# Reading an antibody interface with an acyl carrier protein

The target is an acyl carrier protein from Actinomycetes, or possibly one domain of it. The binding site combines a hydrophobic helical surface with neighbouring loops and several acidic residues.

Target sequence: MADRQYIVESVQQRLREVVPDLREETLDADKDLREFAGFDSLGVLEILVWLESEFSLVIPDEELNIDNFSSVGKMADYVVDHR

The binder is an antibody Fv that starts as: VH: QVQLVQSGAEVKKPGSSVKVSCKASGGSISLYDVSWVRQAPGQGLEWMGWISLDLGRTNYAQKFQGRVIITADESSNTAYMELNSLKSEDTAVYYCAKDLGGDLLGGIPLYMLVMDIWGQGTMVTVSS VL: DIVLTQTPLSLPVSLGDQASISCRSSQSQQTRLQPRFLHWYLQKPGQSPKLLIYKASERFSGVPDRFSGSGSGTDFTLKISRVEAEDLGVYFCSQDFNGRPVTFGAGTKLELK

Every structure and binding outcome described here is a computer prediction, not a measurement. Binder residues carry H: for the heavy chain or L: for the light chain, while target residues have no prefix. Numbering runs sequentially along each chain. Each variant is built on, and compared with, the best design so far.

## The CDR-H3 tip and the light-chain loops

At the start, H:G107 makes a backbone hydrogen bond with L64, H:Y111 grazes S41, and L:L33 rests against L48, V49, E52 and L64. Is complex formation favoured or disfavoured by H:G107Y + H:Y111L + L:L33M? Disfavoured, in the prediction. No reliable binding arrangement emerges, so the loss cannot be traced to any one replacement.

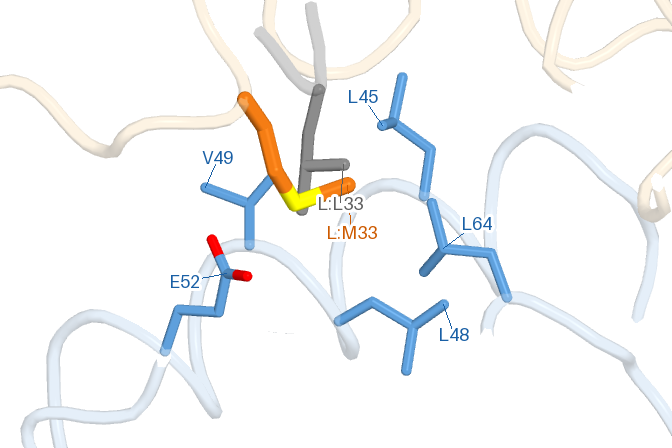
L:L33M is shown near L48, V49, E52 and L64, with the old side chain gray, the new one orange and target residues blue. Only one of the repeated predictions is pictured each time, with dashes for its possible hydrogen bonds; the text follows the consensus of the predictions, so the two can differ.

L:N98, in CDR-L3, only brushes L42 and L45. Is the L:N98L variant going to bind worse? Yes, it is predicted to bind far worse. Leucine might seem a natural partner for two target leucines, but the complex has no dependable geometry, and the faint original contacts do not explain why.

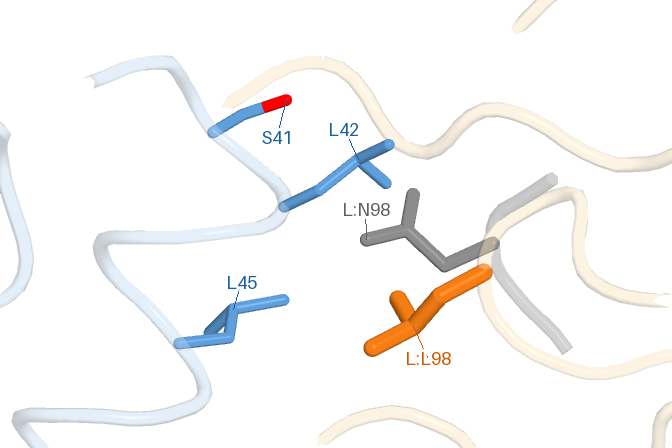
L:N98L is overlaid on the earlier pose beside S41, L42 and L45.

Could H:G107F, which adds a ring where the backbone bonds to L64, cost the binder some of its grip? Yes, the modelled grip loosens sharply. The binder cannot be placed with confidence. A bulky, rigid ring may be hard to fit this close to the target's loop.

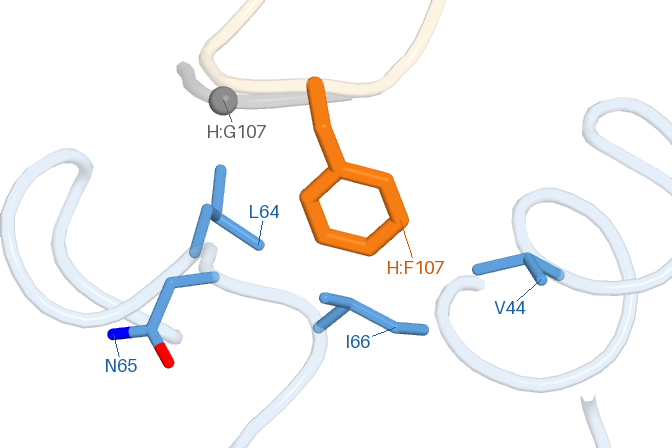
H:G107F appears with V44, L64, N65 and I66.

L:L33V shortens the CDR-L1 side chain that spans L48, V49, E52 and L64. Does that favour or disfavour the complex? The calculation disfavours it. Valine reaches only V49, while L:Q34 loses V49 and H:I108 loses S41. New packing of H:L110 and L:N98 against L45, and of L:R32 against E52, does not compensate. This position probably needs enough length to cover the hydrophobic patch.

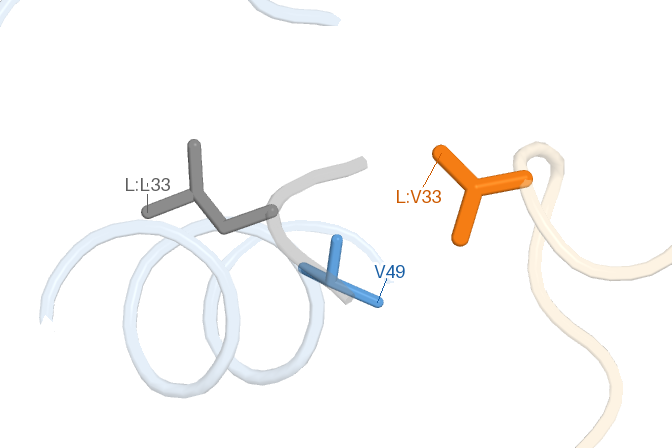
L:L33V is shown beside V49, with the old binder overlaid on the new pose.

H:G106, in CDR-H3, lies just within reach of D61 and L64. Will H:G106I bind worse? Yes, predicted binding is much weaker. No trustworthy complex results, perhaps because the loop needs glycine's small size or backbone freedom here.

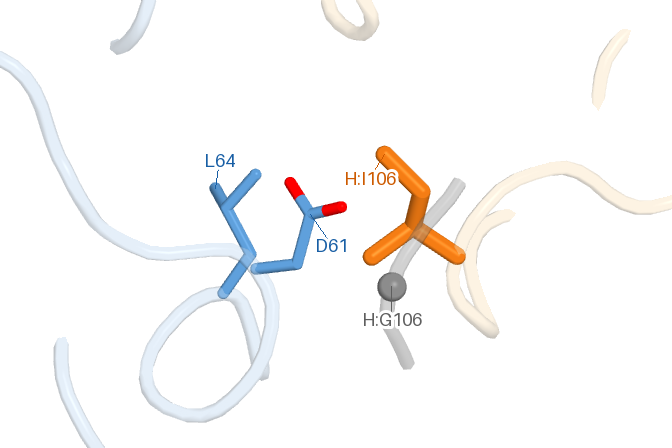
H:G106I appears next to D61 and L64.

L:N98S puts a smaller polar residue at the light contact with L42 and L45. Could it loosen the binder's hold? Yes, the computed hold loosens, and the docking becomes uncertain. Since both serine and leucine do worse alone, asparagine may help to shape the local loops.

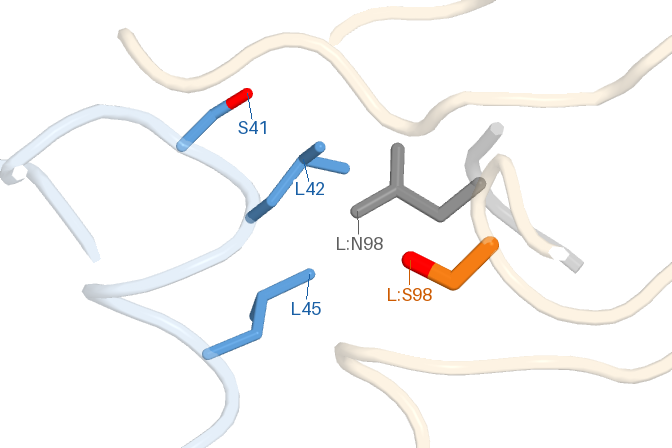
L:N98S is laid onto the earlier pose near S41, L42 and L45.

## The helix face from S41 to E46

H:L110 skims L45, L:N98 skims L42 and L45, and L:R100 forms a salt bridge with E46. Is association favoured or disfavoured by H:L110G + L:N98L + L:R100E? Strongly disfavoured in the model, with no settled arrangement. A glutamate facing E46 plausibly turns attraction into repulsion, but L:N98L is already damaging alone, so the cost of the charge reversal is unknown.

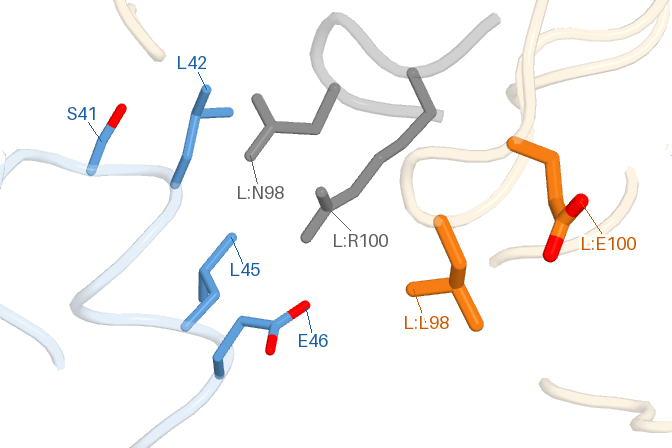
L:N98L and L:R100E are overlaid on the earlier pose with S41, L42, L45 and E46.

H:I108 nestles among S41, L45, L64 and N65, close to the H:G107 bond with L64 and the slight H:L110 contact with L45. Is H:G107K + H:I108F + H:L110F going to bind worse? Yes, far worse by prediction. The binder's position is unresolved. Three larger side chains may overcrowd the loop, although their effects cannot be separated.

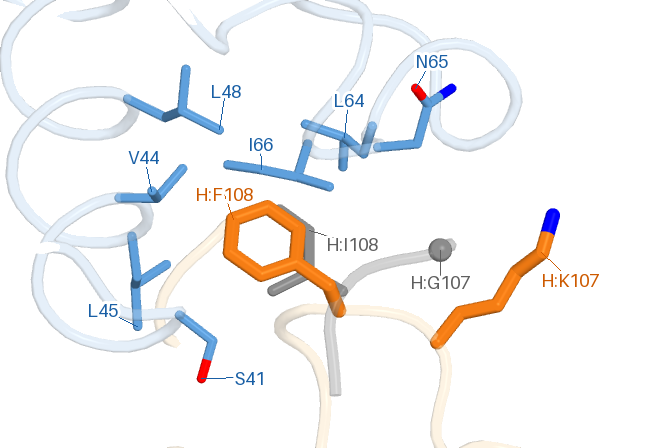
H:I108F and H:G107K appear among target residues including S41, L45, L64 and N65.

H:P109 sits against S41. Could H:P109N cost some grip? Yes, the grip is expected to weaken. Asparagine merely grazes L45, H:I108 loses S41, and L:L33 loses E52, although H:L105 gains D61 and H:I108 gains L48. Proline's rigid ring probably keeps this stretch of CDR-H3 presented to S41.

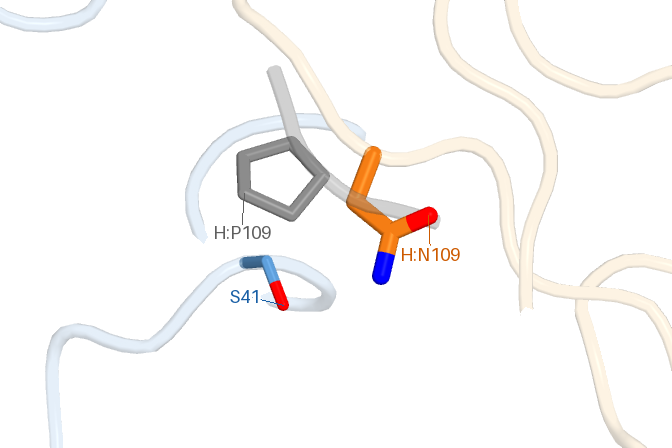
H:P109N is shown beside S41.

## The acidic rim

L:R32 forms salt bridges with E52 and D61 and a hydrogen bond to the I59 backbone. L:L33 covers the patch around L48 and V49, and L:N98 brushes L42 and L45. Does L:R32S + L:L33F + L:N98M favour or disfavour the complex? Neither: predicted formation is about unchanged, and the replacements are not kept.

The binder does shift. Serine and L:T31 hydrogen-bond to E52, phenylalanine adds L45 and I59 to leucine's contacts, and methionine lies against L45, E46 and V49. H:I108 trades L45 for V44 and I66, H:R57 loses L42, and the H:G107 bond to L64 disappears. Broader packing seems to offset the lost interactions.

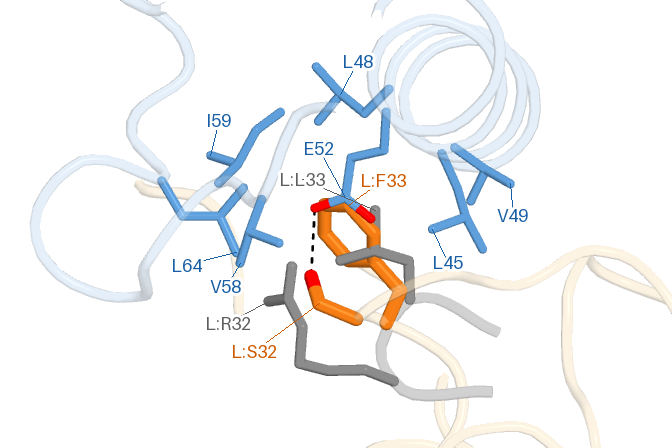
L:L33F and L:R32S appear with target residues including L48, V49, E52 and I59.

In CDR-H2, H:R57 pairs with the charge of D40 and leans on L42. Will H:R57K bind worse? No, about equally in the model, so arginine stays. Lysine preserves both contacts, suggesting that a positive charge on a long side chain is what counts.

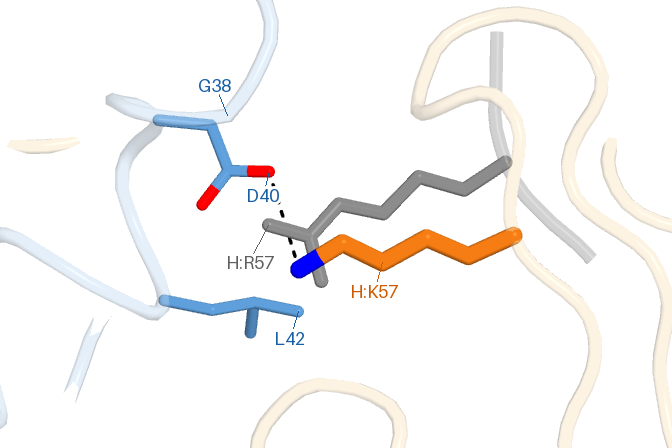
H:R57K is shown with G38, D40 and L42.

H:L105 lies against L64, H:G107 bonds to its backbone, and L:R32 engages E52, D61 and I59. Could H:L105Q + H:G107A + L:R32L weaken the grip? Yes, the predicted grip weakens greatly, and no convincing complex is found. Leucine cannot reproduce arginine's salt bridges or side-chain hydrogen bond, which is a likely cost, though the heavy-chain replacements may contribute.

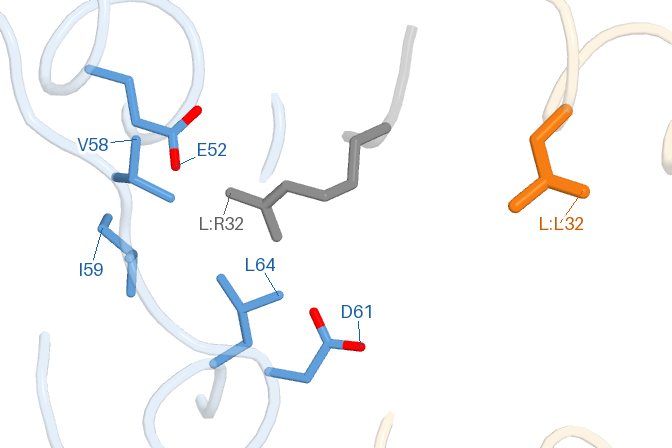
L:R32L is laid onto the earlier pose near E52, I59 and D61.

## The C-terminal side of CDR-H3

The starting sequence is still the best design so far, and its H:Y111 makes only glancing contact with S41. Is complex formation favoured or disfavoured by H:Y111H? Favoured, according to the prediction, and the replacement is carried forward. Histidine settles against L42. Its smaller polar ring may fit better where a serine adjoins a hydrophobic side chain.

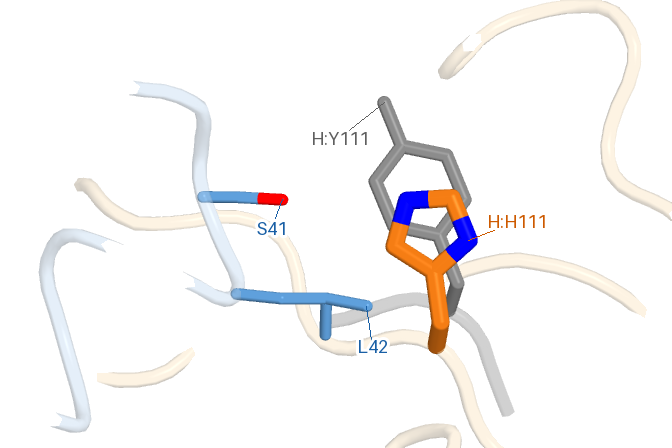
H:Y111H appears beside S41 and L42.

Further along the loop, H:V114 has no lasting contact with the target. Is H:V114A going to bind worse? Yes, computed binding is far worse. Alanine makes no steady contact either, but H:I108 loses its packing against S41. Valine may support the loop's shape from behind the interface.

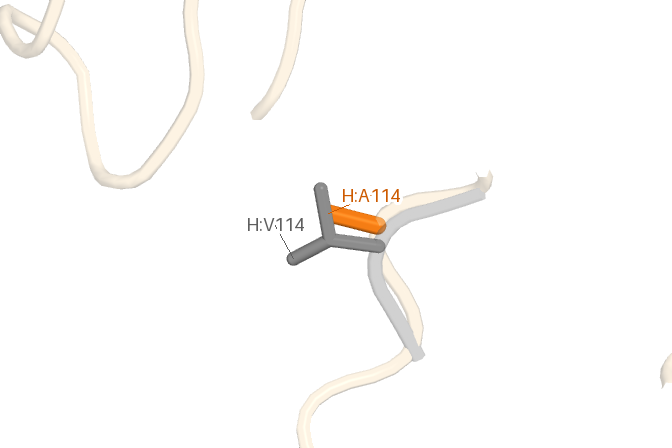
H:V114A is shown with the old binder overlaid on the new pose and no target residue near enough to draw.

## The surface around L45, V49 and L64

H:G107 bonds to L64, H:I108 contacts S41, L45, L64 and N65, and L:N98 lightly meets L42 and L45. Could H:G107Q + H:I108L + L:N98L cost some grip? Yes, the modelled grip loosens.

Glutamine keeps the backbone bond and adds packing against N65. H:L108 retains L64 and N65 but exchanges S41 and L45 for V44, while L:L98 meets L45, E46 and V49. Either leucine could be responsible, and the added contacts evidently do not guarantee a gain.

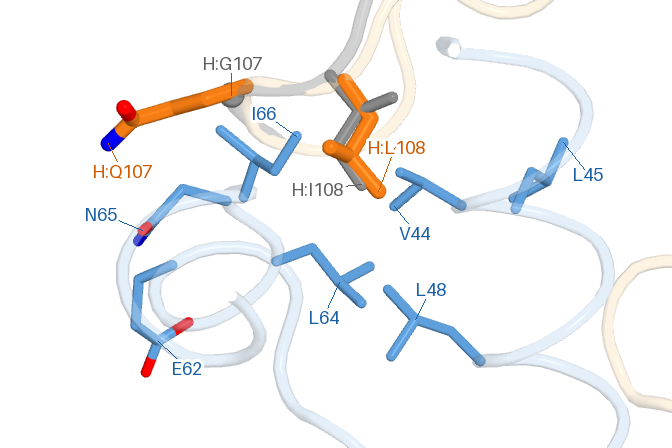
H:I108L and H:G107Q appear with target residues including V44, E62, L64 and N65.

H:I108 and H:P109 both rest on S41, and L:N98 sits at the edge of L42 and L45. Does H:I108F + H:P109E + L:N98D favour or disfavour association? The prediction disfavours it heavily, leaving no reliable placement. Adding two negative charges near an acidic site may compound the loss of proline and the bulk of phenylalanine.

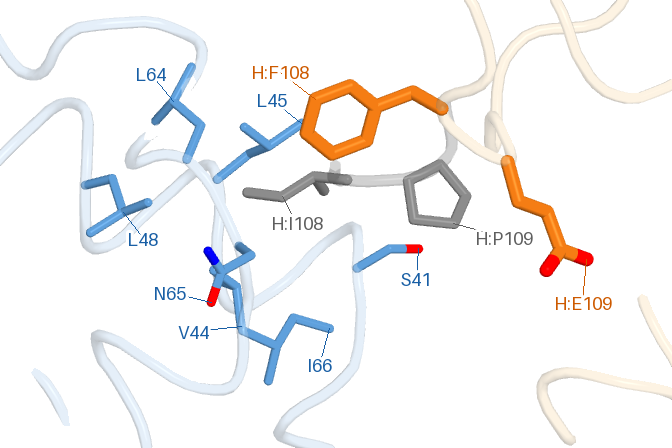
H:I108F and H:P109E are overlaid on the earlier pose near S41, L45, L64 and N65.

Neither H:V34 in CDR-H1 nor L:T31 in CDR-L1 touches the target consistently, while H:G107 has its backbone bond to L64. Will H:V34I + H:G107Q + L:T31H bind worse? No, it is predicted to bind better, and all three replacements are kept.

Glutamine preserves the L64 bond, hydrogen-bonds to the E62 backbone and lies against N65. Histidine reaches V49 and E52, while isoleucine makes no steady contact. A flexible, neutral polar side chain apparently suits H:107, but no single replacement can take the credit.

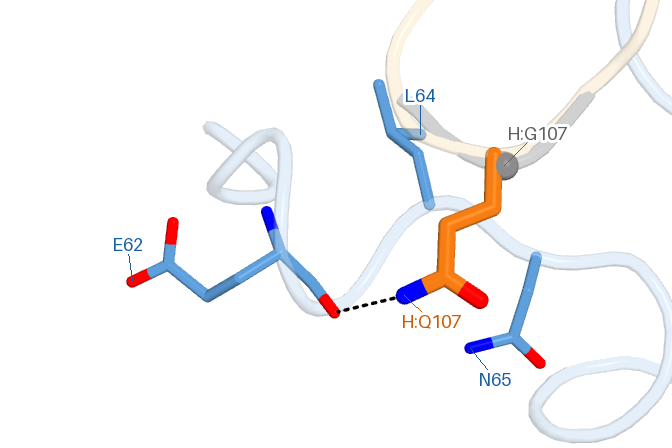
H:G107Q is shown with E62, L64 and N65.

## The interface as a whole

The best design overall carries H:V34I + H:G107Q + H:Y111H + L:T31H. Its predicted binding is far better than that of the start, and its interface is modelled with confidence.

Its sequence is: VH: QVQLVQSGAEVKKPGSSVKVSCKASGGSISLYDISWVRQAPGQGLEWMGWISLDLGRTNYAQKFQGRVIITADESSNTAYMELNSLKSEDTAVYYCAKDLGGDLLGQIPLHMLVMDIWGQGTMVTVSS VL: DIVLTQTPLSLPVSLGDQASISCRSSQSQQHRLQPRFLHWYLQKPGQSPKLLIYKASERFSGVPDRFSGSGSGTDFTLKISRVEAEDLGVYFCSQDFNGRPVTFGAGTKLELK

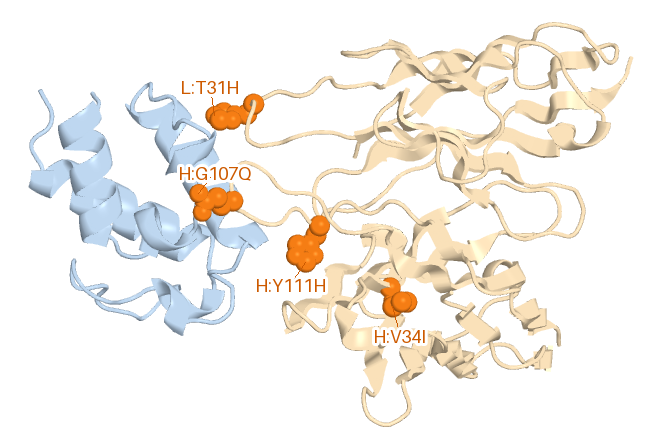
The whole final complex shows the target in pale blue and the binder in pale orange, with side chains that differ from the start as orange spheres.

The predictions favour a hydrophobic centre bordered by positive charges. H:I108 covers S41, V44, L45, L64 and N65, with rigid H:P109 beside it, and L:L33 supplies the reach to span L48, V49 and L64. At the rim, L:R32 pairs with E52 and D61, L:R100 with E46, and H:R57 with D40, where lysine serves about equally.

They also favour histidine at H:111, the only gain isolated by a single replacement, which in the final model rests on L42 and hydrogen-bonds to S41. Glutamine at H:107 and histidine at L:31 extend the interface, though the evidence for them comes from a combination.

The models argue against shortening L:L33, putting an aromatic ring at H:107 and, less certainly, enlarging H:I108 or adding acidic residues. They also favour keeping H:G106, H:V114 and L:N98. These touch the target little or not at all, yet every single replacement tried there weakens predicted binding.